# Substitutions in a nanobody designed against a RelE/ParE family toxin

The target is an archaeal RelE/ParE family toxin from a type II toxin-antitoxin system.

Target sequence: MWELKETEEFEVQFHRLSGDIQERFEEQFKQVQEDPYSIGKPLGYKWFRELKNGGIRVYYLIYDEQVLVLFVGTSDKKNQQTVINIIKHNLKMFKDFIEKGEKKL

Starting nanobody, numbered sequentially along the chain: QVQLVESGGGLVQAEGSLRLSCLVSGDLFSIRLLGWYRQAPGKQREFVARIDRDGSTEYADSVRGRFTISKDNSKKTLYLQMGSLQPEDTAVYYCRLYRLISYWGQGTQVTVSS

Here is the predicted structure of the unmutated complex.
């Protein structure tokens, strides 16, 4: 099973969504946990994917070596490209964070 | 680990009141969406109420105006104040901490007699 993690930014964005939307995404997160490549739309890279429910998108990155998925942002349809661009700009930062901050306490 | 423990259930007369509590051990209580669900015998678990990090609330239509969800971040405790209780409110009540995959309590029985 893959480990699921979320950034602080994702925590704020996602957990402010309506409970109904969060529940719909949770069913998809269970599928991501089993195989993150079997679900989600690739966004130019096979390891950068989008889930969608009710006009809301959730973005995640797959780290094969760590067997880990990092949830990094949400958007509506209107802000989709803006959020995708921000995530792409920060890919090195996310990777460094996962490699440095992966110590389990 | 995160653990959720409900309490405050019991037997109450119709039109009575009850206050449920859910103690959440672990971090992240103050920043998560939290909720109450219930399950009557032979029925599916249904949404009752939820409260977000800034205190905004949502209620099922069947309980709006009778139930009040609240929380105390310092005590890491979620509450459900139930008023004007009816026999139809009889169920096991569960608290939920929303995560990527949510945590659930084991439930507390509420029985409303006519």
């Amino acid at each position: 099973m893959w480990e699921l993690k979320e950034t602080e930014e994702f925590e704020v964005q996602f957990h402010r969504l309506s409970g109904d939307i969060q529940e719909r995404f949770e069913e998809q997160f269970k599928q991501v946990q089993e195989d993150p490549y079997s679900i989600g739309k690739p966004l130019g890279y096979k390891w950068f994917r989008e889930l969608k429910n009710g006009g809301i998108r959730v973005y995640y990155l797959i780290y094969d070596e760590q067997v880990l998925v990092l949830f990094v942002g949400t958007s509506d349809k209107k802000n989709q490209q803006t959020v995708i661009n921000i995530i792409k700009h920060n890919l090195k930062m996310f990777k460094d964070f996962i490699e440095k901050g992966e110590k389990k306490l | 680990q995160v653990q959720l423990v409900e309490s405050g259930g019991g037997l109450v007369q119709a039109e009575g009141s009850l206050r449920l509590s859910c103690l959440v051990s672990g971090d992240l209580f103050s920043i998560r969406l939290l909720g109450w669900y219930r399950q009557a015998p032979g029925k599916q678990r249904e949404f009752v109420a939820r409260i977000d990090r800034d205190g905004s609330t949502e209620y099922a239509d069947s309980v709006r105006g009778r139930f009040t969800i609240s929380k105390d971040n310092s005590k890491k405790t979620l509450y459900l104040q139930m008023g004007s209780l009816q026999p139809e409110d009889t169920a096991v009540y569960y608290c939920r901490l929303y995560r990527l995959i949510s945590y659930w309590g084991q439930g507390t029985q509420v029985t409303v007699s006519s």

All structures and effects on binding described here are computed, not measured.

## 1. Binder position 50

The substitution is R to T at position 50, in CDR2, where arginine lies against target G19 and forms salt bridges with D20 and E23. The mutant is expected to be a weaker binder, so the starting design remains the incumbent. No reliable complex emerges, probably because short, uncharged threonine cannot pair with these helical acids.

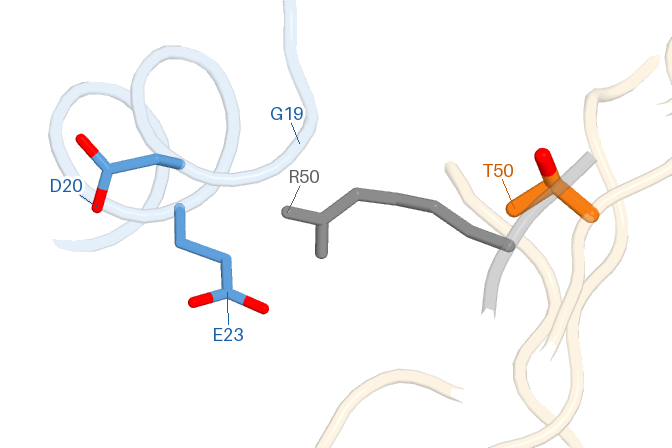
R to T at position 50 beside target G19, D20 and E23, with the old side chain gray, the new one orange and target residues blue. The close-ups each come from a single predicted structure, whose polar contacts are dashed; a bond that most other predictions lack is treated as absent in the text.

## 2. Binder positions 53 and 98

This mutant combines R to Y at position 53 with Y to K at position 98. R53 (CDR2) sits near the like-charged target R16, and Y98 (CDR3) hydrogen-bonds to target E23. The pair is predicted to be deleterious and is dropped. Docking is uncertain; losing the tyrosine's hydrogen bond may matter, but neither substitution is isolated.

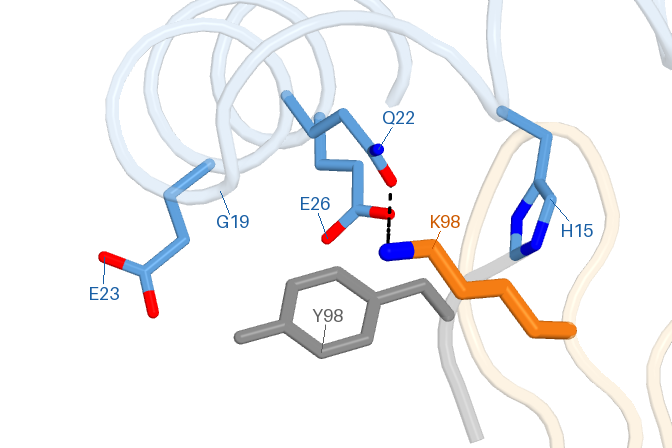
Y to K at position 98, with target H15, G19, Q22, E23 and E26.

## 3. Binder positions 50 and 53

R to L at position 50 accompanies R to Y at position 53, replacing the arginines near target D20 and E23 and near target R16, respectively. Together they are expected to reduce affinity. The binding mode is unresolved. Leucine cannot form salt bridges, a plausible cause, although Y53 may contribute.

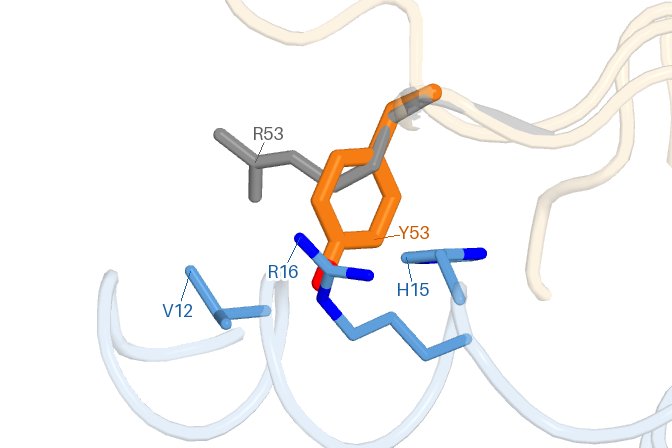
R to Y at position 53, overlaid on the incumbent's pose, with target V12, H15 and R16.

## 4. Binder position 50

R to Y at position 50 puts an aromatic ring in place of the arginine that pairs with target D20 and E23. This is predicted to be harmful, and no dependable placement is found. Bulk and a hydroxyl apparently do not make up for the positive charge.

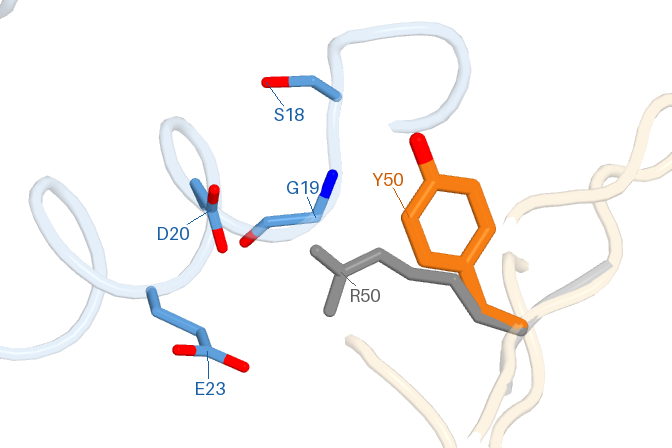
R to Y at position 50, overlaid on the incumbent's pose, with target S18, G19, D20 and E23.

## 5. Binder positions 33 and 50

The substitutions are L to N at position 33 and R to Q at position 50. L33 (CDR1) grazes target H15, G19 and Q22, while R50 bridges to D20 and E23. A weaker binder is expected, with no well-defined complex. Glutamine offers hydrogen bonds but no charge, although either change could be responsible.

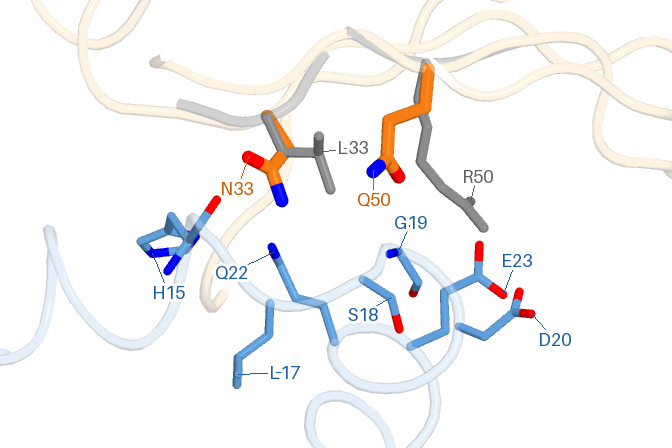
L to N at position 33 and R to Q at position 50, overlaid on the incumbent's pose, with target H15, G19, D20, Q22 and E23.

## 6. Binder position 58

E to L at position 58 removes a CDR2 carboxylate lying near another, target D20. The change is predicted to be deleterious, and the nanobody's orientation becomes uncertain. The contacts do not explain this, since relieving repulsion would ordinarily help.

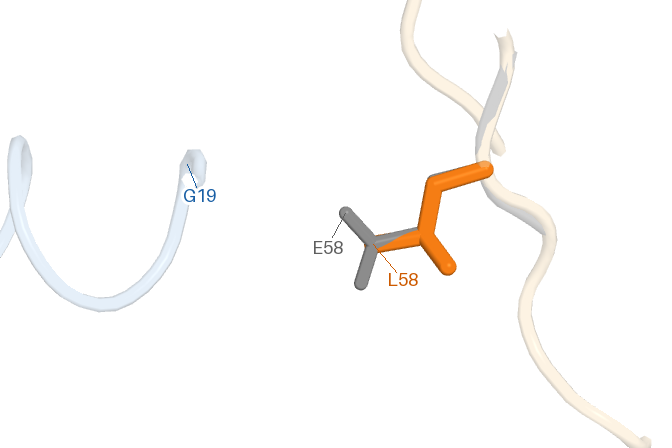
E to L at position 58, with target G19.

## 7. Binder position 33

Here L to N at position 33 stands alone, replacing the leucine that brushes target H15, G19 and Q22. It is expected to reduce affinity and yields no convincing complex. Such light contacts hardly account for this; leucine may instead support the shape of the binding surface.

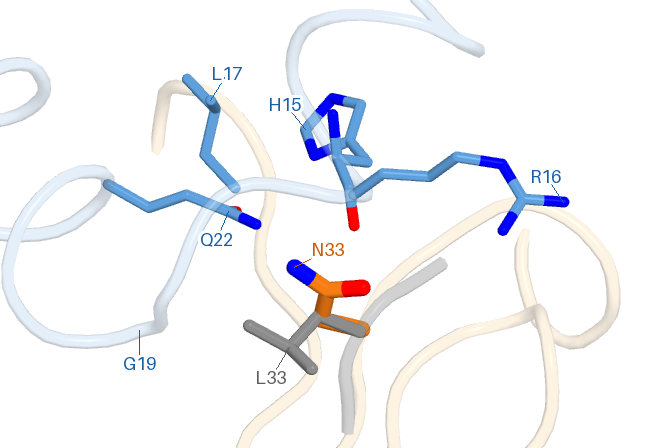
L to N at position 33, overlaid on the incumbent's pose, with target H15, R16, L17, G19 and Q22.

## 8. Binder position 50

With R to H at position 50, an imidazole replaces the group bridging target D20 and E23. The substitution is predicted to be harmful, and docking is unreliable. Histidine is shorter and mostly neutral at physiological pH. Like threonine, leucine, tyrosine and glutamine, it lacks the long cationic side chain this site seems to need.

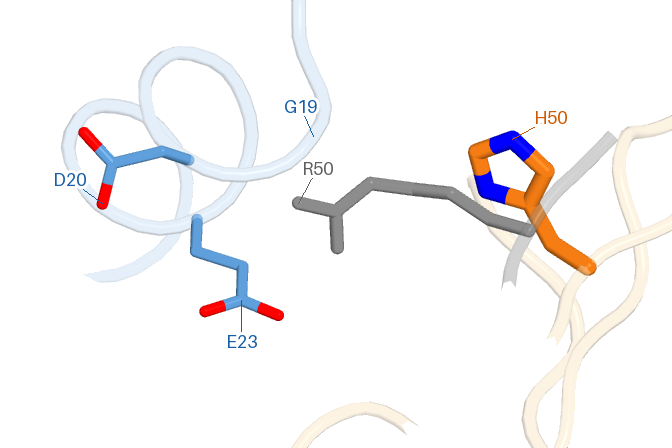
R to H at position 50, with target G19, D20 and E23.

## 9. Binder positions 33 and 56

L to N at position 33 is paired with S to N at position 56. L33 skims target H15, G19 and Q22, whereas S56 (CDR2) has no persistent target contact. The mutant is expected to be a weaker binder and lacks a settled binding mode. N33 alone is already unfavorable, so N56 provides no rescue, and its own effect is unknown.

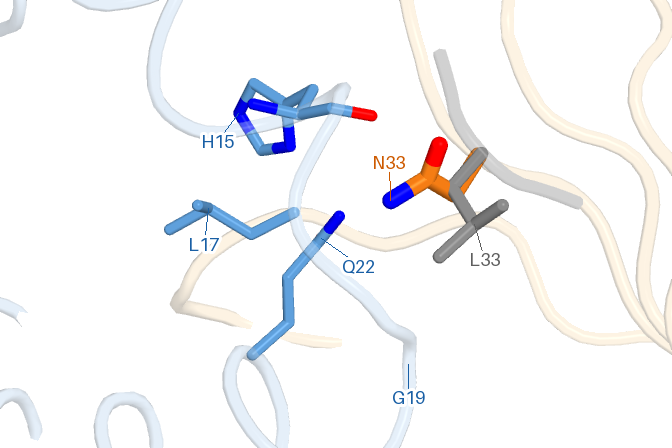
L to N at position 33, overlaid on the incumbent's pose, with target H15, L17, G19 and Q22.

## 10. Binder position 101

I to R at position 101 replaces a CDR3 isoleucine resting against target K30. The predicted effect is deleterious. Although the new contacts cannot be assigned, arginine probably trades nonpolar contact with the lysine's carbon chain for charge repulsion.

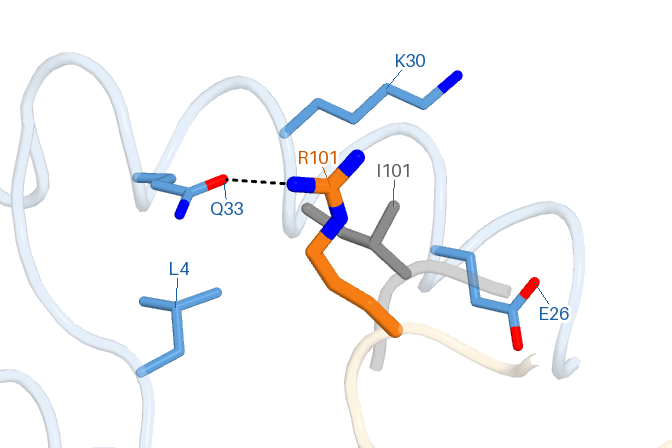
I to R at position 101, with target L4, E26, K30 and Q33.

## 11. Binder positions 32 and 33

CDR1 receives R to N at position 32 and L to Q at position 33. R32 forms salt bridges with target E6 and E11 and both stacks against and hydrogen-bonds to H15; L33 lightly contacts H15, G19 and Q22. The combination is expected to reduce affinity, leaving the starting design as the incumbent. No trustworthy complex results. Lost salt bridges are a likely cost, but cannot be separated from the loss of leucine.

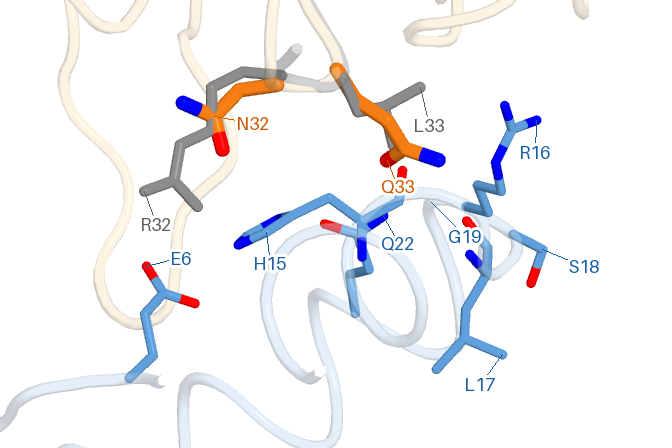
R to N at position 32 and L to Q at position 33, overlaid on the incumbent's pose, with target E6, H15, G19 and Q22.

## 12. Binder position 100

L to Y at position 100 alters a CDR3 residue nestled among target L4, K5, E6, F10, F29 and F71. Tyrosine is predicted to be harmful, and the docking is ill-defined. Its larger, rigid ring may fit poorly in this mostly hydrophobic pocket between strands and helices.

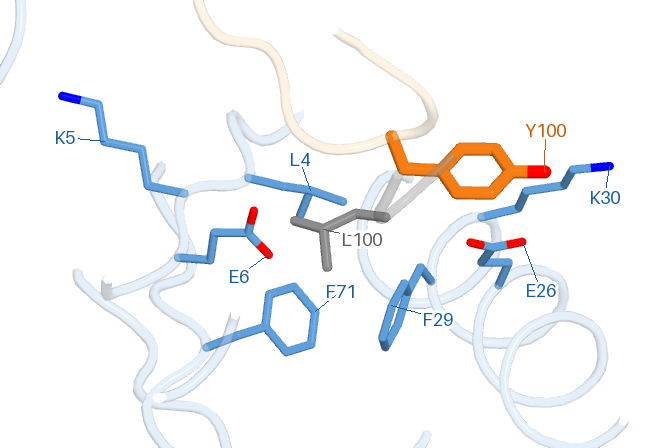
L to Y at position 100, with target L4, K5, E6, F29 and F71.

## 13. Binder position 54

D to Y at position 54 changes a CDR2 aspartate that has no lasting target contact. The mutant is expected to be a stronger binder and becomes the incumbent. Y54 just reaches target R16. Aromatic rings can associate favorably with arginine, but so slight a contact is an incomplete explanation.

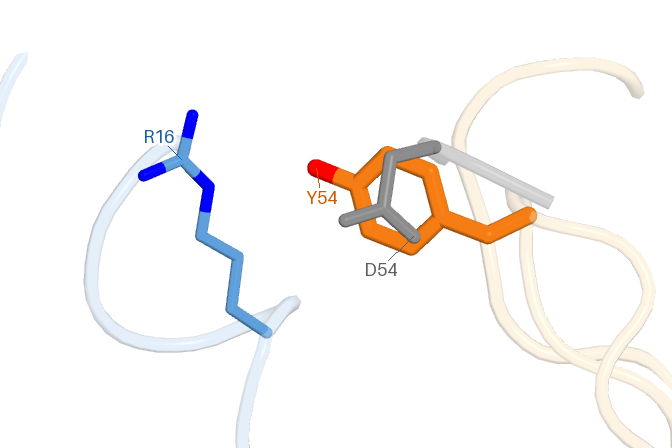
D to Y at position 54, with target R16.

## 14. Binder position 99

Next comes R to N at position 99, in CDR3. This arginine pairs with target E6 in the starting design, but in the incumbent it only brushes H15 and E26. The substitution is predicted to be strongly beneficial and is carried forward with Y54. N99 makes glancing contacts with target E6, F14, H15 and E26, which do not explain so large a gain. A smaller, neutral residue may let the loop seat better.

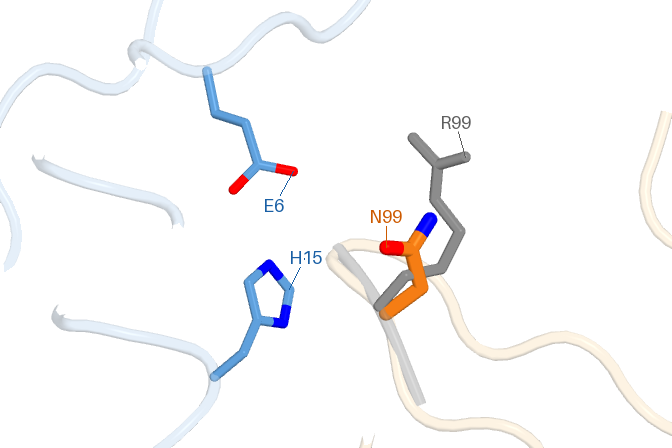
R to N at position 99, with target E6 and H15.

## 15. Binder positions 53 and 54

R to Q at position 53 is combined with Y to D at position 54, restoring the original aspartate. R53 lies near the like-charged target R16, which Y54 grazes. The pair is expected to enhance affinity and joins N99 in the new incumbent. Q53 hydrogen-bonds to the backbone of target H15 and rests against R16, while D54 now forms a salt bridge with R16. Removing the neighboring positive charge may let aspartate engage, although the individual contributions are unresolved.

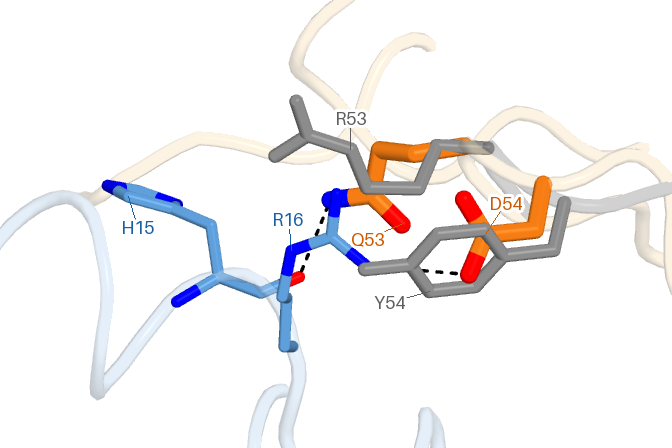
R to Q at position 53 and Y to D at position 54, with target H15 and R16.

## 16. Binder position 32

R to G at position 32 deletes the side chain that engages target E6, E11 and H15. A much weaker binder is expected, and the incumbent stands. No credible complex is obtained. As with asparagine, the salt bridges become impossible, and glycine may also loosen CDR1.

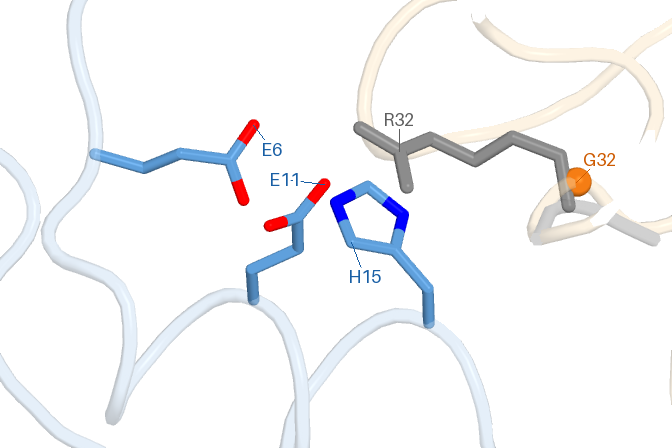
R to G at position 32, overlaid on the incumbent's pose, with target E6, E11 and H15.

## 17. Binder position 102

S to N at position 102 affects a CDR3 serine that hydrogen-bonds to target E26 through both backbone and side chain. The change is predicted to be very harmful, leaving the binding geometry uncertain. Asparagine is also a donor, but its larger amide probably cannot reproduce this close arrangement.

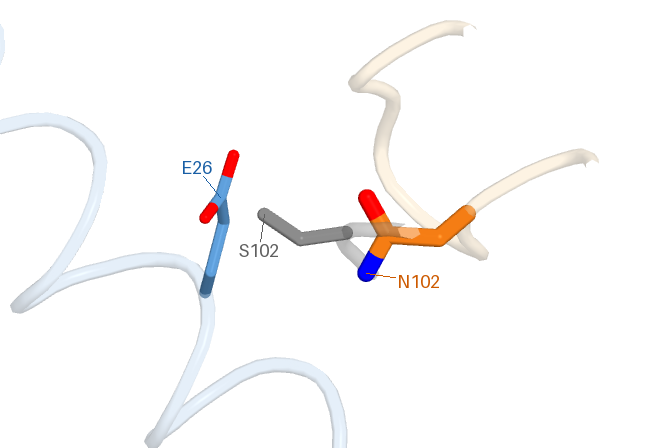
S to N at position 102, with target E26.

## 18. Binder positions 31 and 100

This mutant carries I to G at position 31 and L to F at position 100. I31 (CDR1) skims target E11 and H15, and L100 now sits against target E6, F10, F14, F29 and F71. The pair is expected to reduce affinity sharply, and no reliable placement emerges. Phenylalanine may crowd the pocket, as suggested for tyrosine, but glycine could also destabilize CDR1.

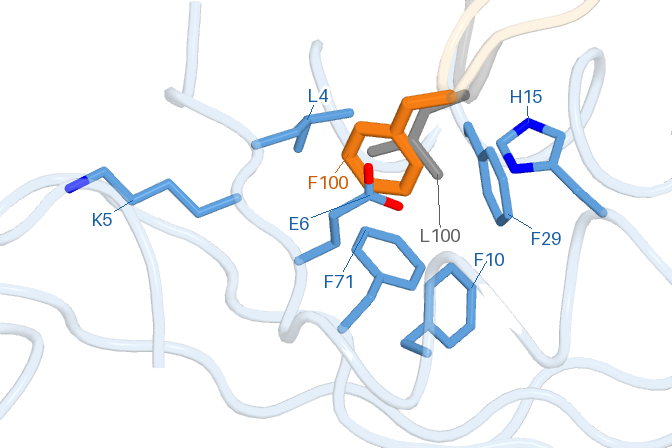
L to F at position 100, with target L4, E6, F10, F29 and F71.

## 19. Binder position 96

R to K at position 96 replaces a CDR3 arginine that lies along target E23 and forms salt bridges with E23 and E26. The substitution is predicted to be neutral, and the incumbent keeps R96. K96 retains only the bridge to E23, suggesting that a positive charge there suffices.

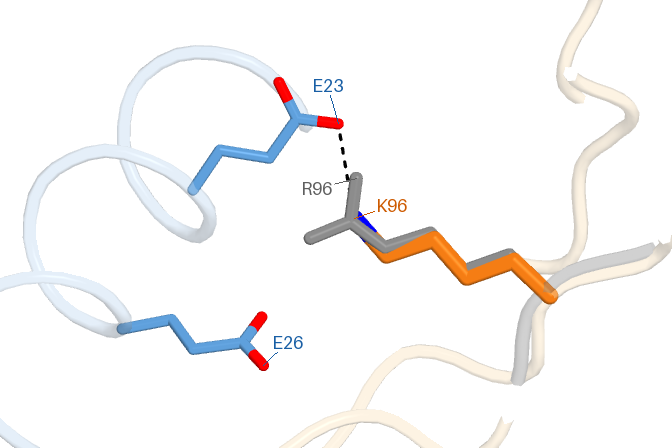
R to K at position 96, with target E23 and E26.

## The resulting design

Mutant 15 is the best overall. It differs from the start by R to Q at position 53 and R to N at position 99, has a confidently modelled interface, and is expected to be a much stronger binder.

Final sequence: QVQLVESGGGLVQAEGSLRLSCLVSGDLFSIRLLGWYRQAPGKQREFVARIDQDGSTEYADSVRGRFTISKDNSKKTLYLQMGSLQPEDTAVYYCRLYNLISYWGQGTQVTVSS

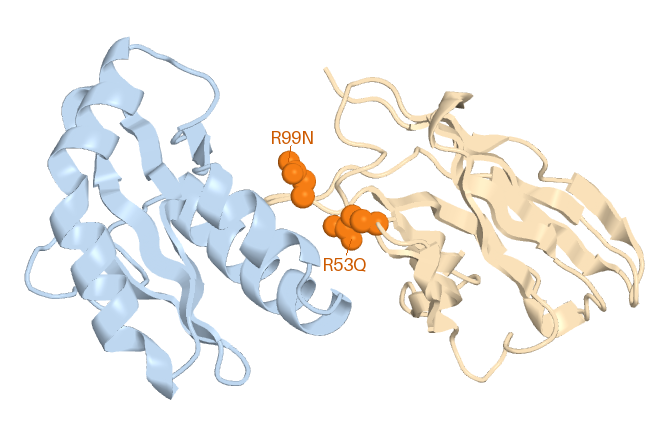
The final complex, with the target pale blue, the binder pale orange and the side chains that differ from the start as orange spheres.

## What the predictions favor

The target's acidic patches favor long, positive side chains: binder R32 against E6 and E11, R50 against D20 and E23, and arginine or lysine at binder position 96 against E23. Binder Y37, in the framework, and Y98 add hydrogen bonds to target E23, while a small serine at position 102 suits target E26.

The nonpolar patch favors aliphatic residues, with binder L100 among target F10, F14, F29 and F71, and I101 against target L4, F29 and K30. Near target H15 and R16, the preferred pairing is neutral Q53 with acidic D54, and asparagine is strongly favored over arginine at binder position 99.

The predictions argue against removing the charge at binder position 32 or 50, placing an aromatic ring at 100, putting arginine at 101, or enlarging S102 to asparagine. They also favor keeping binder L33 and E58, although the contacts of these residues give little sign of their importance.